# Substitutions in a minibinder against translation initiation factor 1A

Target, translation initiation factor 1A: MEEIRVKLPEGEEVFGVVEQMLGCRKMYVKCSDGVRRLCRVPGRYARKIWVKPGDVVIVKPWEIQKDRGDVIFKYTAAQIDWLKRKGYLKFEEI

Starting minibinder: SQEAIQKQLMDEIEDFIDELDEMVAAGELSREKAEEGRRFARRVAEAVDKPAEELLGLIEDLWDVADKFEALAAANQ

Predicted structure:
Amino acid sequence: MEEIRVKLPEGEEVFGVVEQMLGCRKMYVKCSDGVRRLCRVPGRYARKIWVKPGDVVIVKPWEIQKDRGDVIFKYTAAQIDWLKRKGYLKFEEI
Amino acid sequence: SQEAIQKQLMDEIEDFIDELDEMVAAGELSREKAEEGRRFARRVAEAVDKPAEELLGLIEDLWDVADKFEALAAANQ
């Protein structure tokens, strides 16, 4: 039985839950570091990442404006379940 | 932190150009229309030495223009 590999945030990256879509690939994301960020899906991911409220994502915060970030990955339901079982996500924190 | 915003701008320009190229390769955008986008990106790149506040505005301009090209590409599907 092969173990599922689930990507984790690296470096300054954080988990986030999409709260509100703003159009034009922009949205507010509540991030695991407690910061609510204005985020955008970068152009290189525009055809690969489609998010809606409630989706769990990886956010890379901007260096110059820490309340902004890029959405660089979207988790599947199976991956979210794995993250919860391993203790990376808690219902109360997100 | 002028250097950080300049890097962000140059990364955004690269992403914008890559997106245009993908649209052309998919047949969703004409080469002539993509060249209009590249000319805009070149003008933005020429402004890289502007103050940080202006660079943030240029990033947002890039986003607005990218959205217009995405709409054009979507209309051709």

All structures and changes in binding described here are computed predictions, not measurements.

## The acidic side chains of helices 1 and 3

The first mutant, D15E/W63E/D67E, ranks worse than the starting design, our initial incumbent. It lengthens two binder acids and replaces a large aromatic ring with a third. Neither design has a reliably modelled position on the target, so contacts cannot explain the loss.

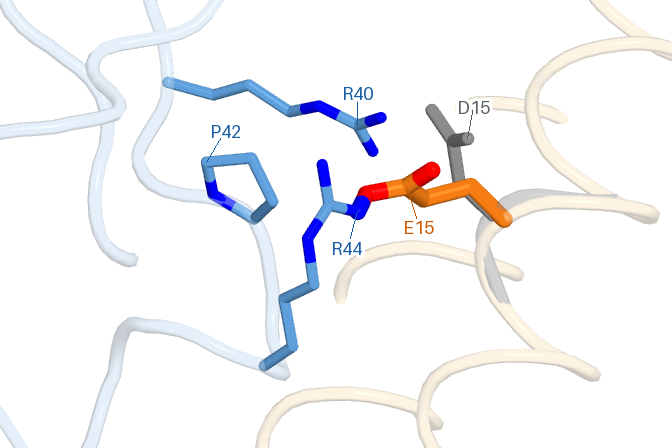
Binder D15E near target R40, P42 and R44, with the old binder laid onto the new pose, the old side chain gray, the new one orange and target residues blue. These views use one predicted model apiece and draw its polar contacts as dashes; a bond that most other predictions lack is treated as absent in the text.

With D15E/L56N/E60G, predicted binding is reduced. Helix 3 gives up a hydrophobic side chain and gains a glycine, which generally weakens helices. That is a possible cost, but the placement remains uncertain.

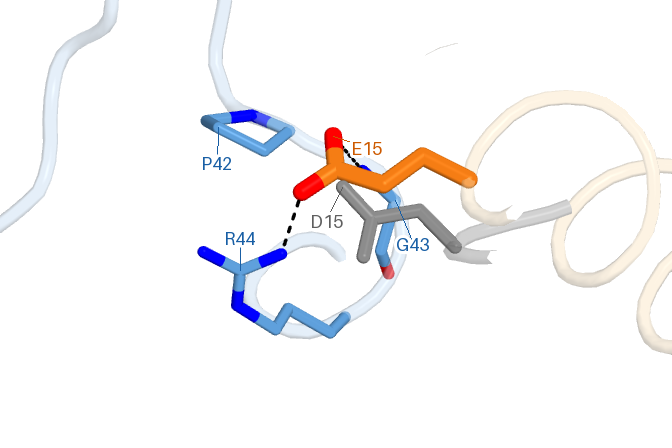
Binder D15E beside target P42, G43 and R44.

A66F/D67E/E70N is predicted to impair binding. It adds bulk and removes a negative charge along helix 3, again without a dependable model of the interface to show why this hurts.

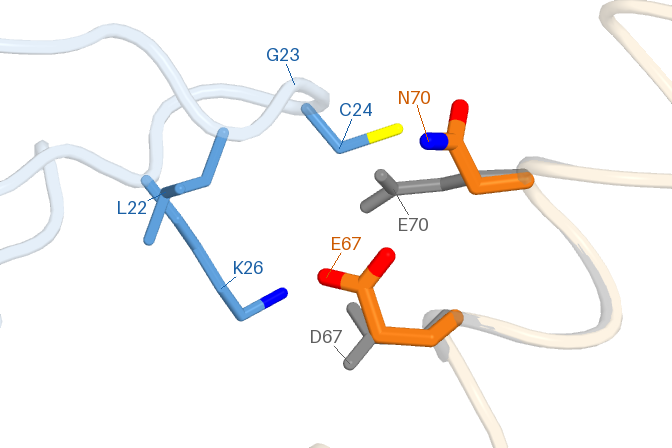
Binder D67E and E70N near target L22, G23, C24 and K26, with the old binder laid onto the new pose.

Next comes E19R/D67K, which ranks worse. Two binder acids become bases, which might be unwelcome near the target's many arginines, though no trustworthy contacts confirm this. The starting design remains the incumbent.

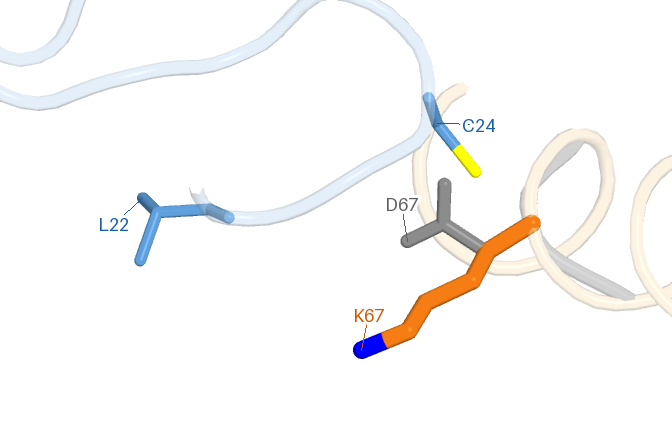
Binder D67K near target L22 and C24, with the old binder laid onto the new pose.

## The helix surfaces around the target's I64 and R25

For E22M/L56M/E70D, predicted binding is essentially unchanged. Contacts do emerge: binder M22 lies against target R47, M56 meets target I64, and binder D70 forms a salt bridge with target R25. A defined interface need not rank higher, and these substitutions are not kept.

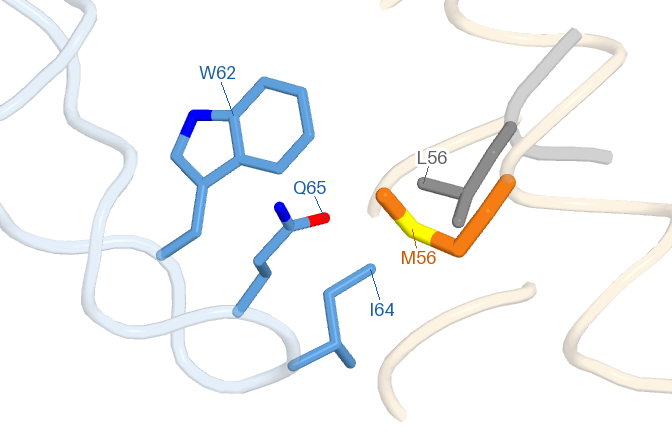
Binder L56M with target W62, I64 and Q65.

I5T/A73L also ranks about level with the incumbent and is set aside. Helix 1 becomes more polar and helix 3 more hydrophobic, but the model cannot place either side chain with confidence.

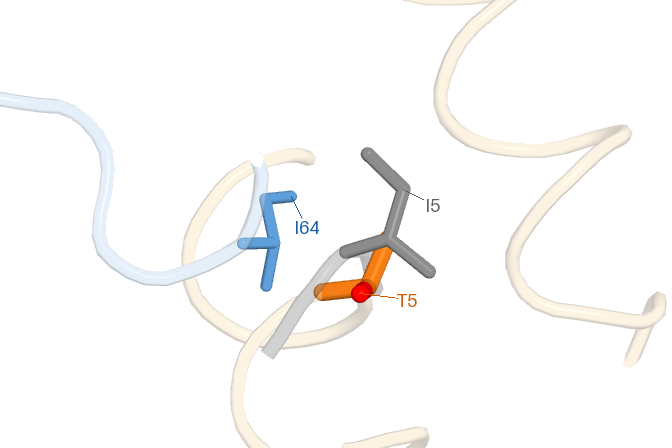
Binder I5T near target I64.

The mutant I13V/E19L/A66S is predicted to stabilize the complex. Where the start had no settled arrangement, binder L19 now rests against target A46 and R47, and S66 hydrogen-bonds to target R25. Leucine suits a methyl group and the hydrocarbon stem of an arginine, while serine offers a small polar partner. Binder V13 makes no consistent target contact. The credit cannot be divided, and all three substitutions enter the new incumbent.

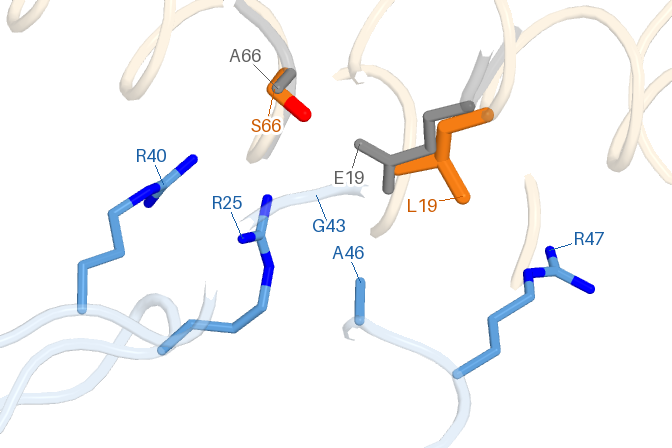
Binder E19L and A66S with target R25, R40, G43, A46 and R47.

I5N/A52I/S66T ranks far worse. In the incumbent, binder I5 touches target I64, S66 bonds to target R25, and A52 has no lasting target partner. The mutant can no longer be placed reliably. Asparagine is a poor stand-in for hydrophobic packing, and the branched isoleucine and threonine may strain helix 3.

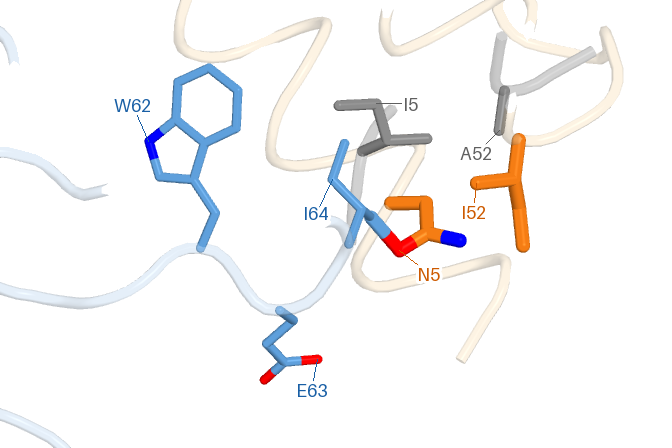
Binder I5N and A52I near target W62, E63 and I64.

A4R/S66D/D67Q is predicted to destabilize the complex. Binder R4 adds a salt bridge to alanine's contact with target E63, and D66 replaces serine's hydrogen bond with bridges to target R25 and R40. Binder Q67 still touches target C24 but loses aspartate's bridge to R40. That loss may matter, although the contacts alone do not explain the result. Extra salt bridges are no guarantee of a better design.

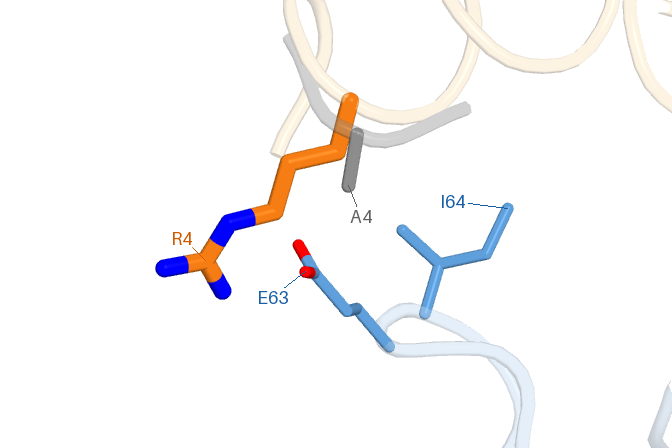
Binder A4R with target E63 and I64.

## The target's basic patch and W62

Predicted binding is sharply reduced by E22M/E60R/D67R. Binder E22 only grazes target R47, but E60 pairs with target R68, and D67 with target R40 while touching C24. Reversing both charges plausibly turns attraction into repulsion, and the modelled arrangement becomes unreliable.

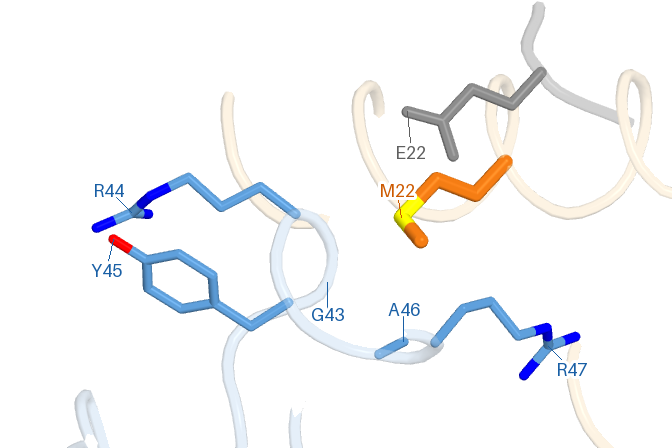
Binder E22M beside target G43, R44, Y45, A46 and R47.

I5L/A52F/E70I likewise ranks far worse, leaving no well-defined interface. Isoleucine cannot reproduce the salt bridge from binder E70 to target R25, which is one likely cost. The reshaped side chain at position 5, previously against target I64, and the bulky ring at position 52 could also contribute.

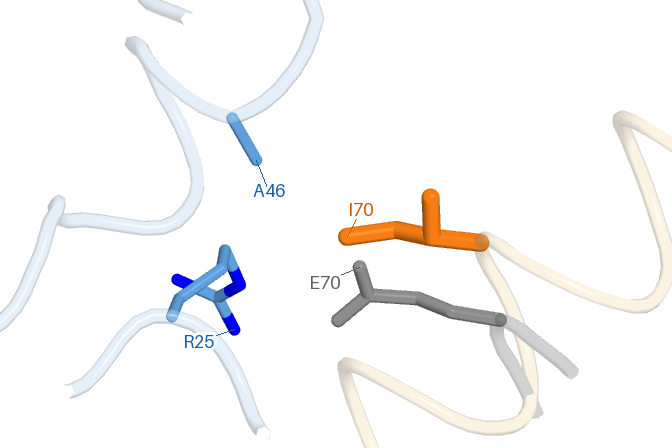
Binder E70I near target R25 and A46.

A4G/L56A/A73L is predicted to impair binding severely. It trims binder A4, which touches target E63, and L56, which leans on target W62, while enlarging A73, which has no stable target contact. The placement becomes uncertain. Lost packing and a more flexible helix 1 are reasonable suspects, and the incumbent stands.

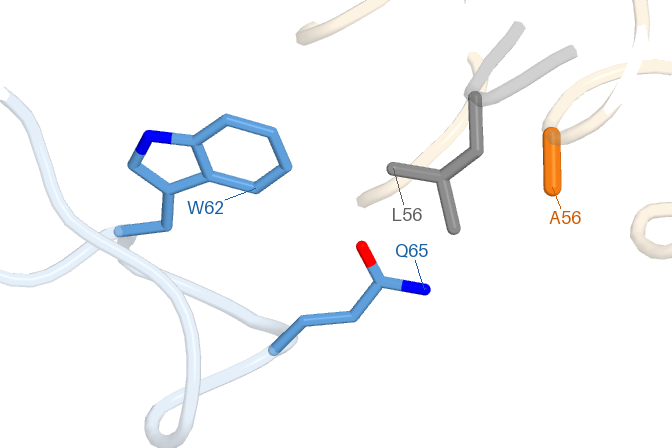
Binder L56A near target W62 and Q65.

## The target's C24–R25 and G43–K48 segments

With D11K/D64Q/E70D, predicted binding is greatly improved. Binder position 11, previously without a steady partner, now forms a salt bridge with target D70. The binder's own D70 keeps the bridge to target R25 and adds contact with C24. Position 64 has no regular target contact before or after.

The rest of the interface shifts too. Binder Q8, E12 and D18 gain packing against target I64, W62 and R44, respectively, while D15 loses it with target G43 and R44, and L19 with target R47. E70D appeared earlier in a neutral mutant, so it may not explain the gain alone. This combination becomes the incumbent.

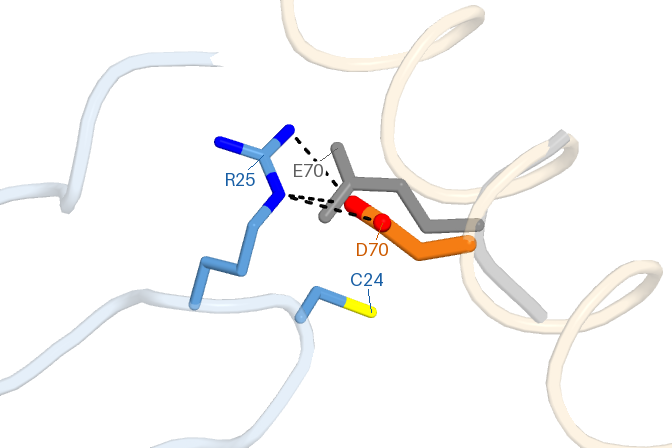
Binder E70D with target C24 and R25, with the old binder laid onto the new pose.

E22N/K33E ranks better. Binder E22 only brushed target G43, R44, R47 and K48, whereas N22 hydrogen-bonds to the backbone of target G43 and A46. Its short amide, able to both donate and accept hydrogen bonds, seems well matched to this spot. Binder E28 also gains packing against target R47. Position 33 in helix 2 still lacks a persistent target contact, though its charge reversal could help near a basic surface. Both substitutions are carried forward.

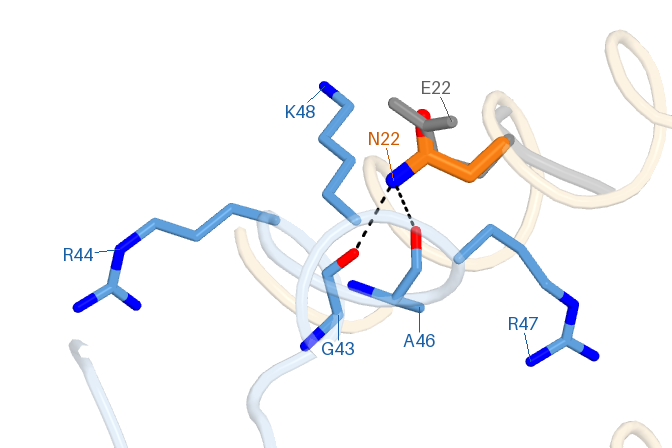
Binder E22N with target G43, R44, A46, R47 and K48.

E28Y/I59D/D70F is predicted to destabilize the complex strongly, and no dependable arrangement remains. Aromatic rings replace the binder acids that paired with target R47 and R25, while a charge replaces the isoleucine lying against target W62. Each substitution plausibly mismatches its former partner.

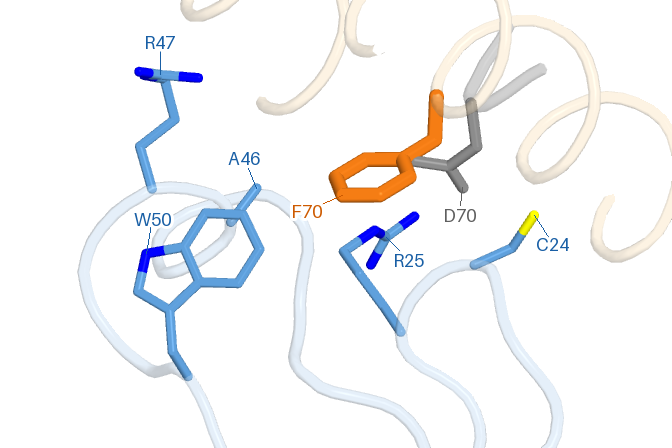
Binder D70F near target C24, R25, A46, R47 and W50.

N22Q/W63M/D70E ranks far worse. Binder W63 spans target K26, L38, R40, W62 and R68, but methionine reaches only W62. Binder Q22 keeps the backbone bond to target G43 and touches R47, yet loses the bond to A46. Binder E70 still bridges to target R25 but leaves C24. Elsewhere, binder D15 loses contact with target P42 and its unfavorable closeness to target D70, and L19 parts from target R25. The missing indole ring is probably a major cost, though its effect is not isolated.

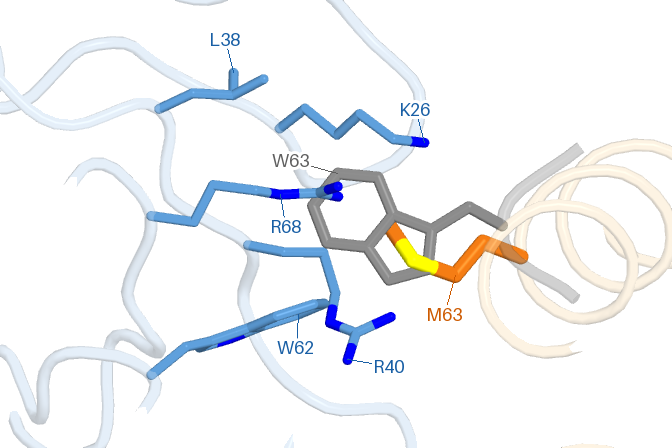
Binder W63M with target K26, L38, R40, W62 and R68.

## The whole interface

The best design carries D11K/I13V/E19L/E22N/K33E/D64Q/A66S/E70D. It ranks far better than the start, and its interface is predicted with confidence.

Final minibinder: SQEAIQKQLMKEVEDFIDLLDNMVAAGELSREEAEEGRRFARRVAEAVDKPAEELLGLIEDLWQVSDKFDALAAANQ

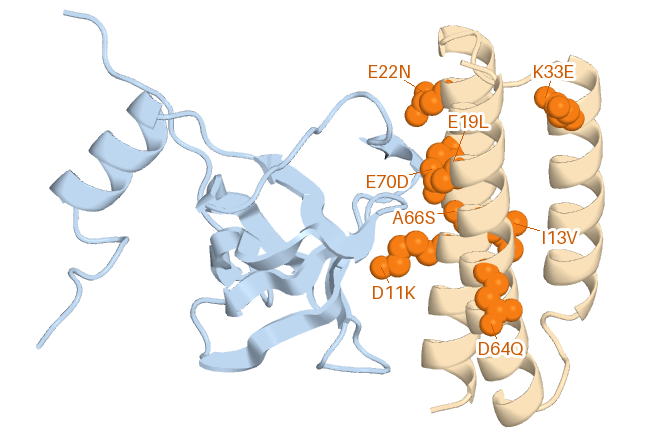
The final complex, with the target pale blue, the binder pale orange and side chains that differ from the start shown as orange spheres.

Because substitutions were tested in groups, the preferences at individual positions are inferences. The predictions favor a broad aromatic side chain at binder position 63, covering target L38, W62 and the neighboring basic residues. Hydrophobic support comes from binder I59 against target W62, I5 against I64, and L19 against R25 and G43.

Around this packing, the models favor acids facing the target's bases: binder E12 with target R40, D15 with R44, E28 with R47, E60 with R68, D67 with K26, and D70 with R25. Acidity has limits, since binder E12 and D15 also sit near the target's D70, and the K11 bridge to that residue is not evident in the final model.

Short polar side chains appear to fit best at binder positions 22, 66 and 70: asparagine for the target backbone, serine for target R25, and aspartate for target C24 and R25. The predictions argue against lengthening these, making positions 60 and 67 basic, replacing paired acids with hydrophobic groups, or removing the packing around target W62.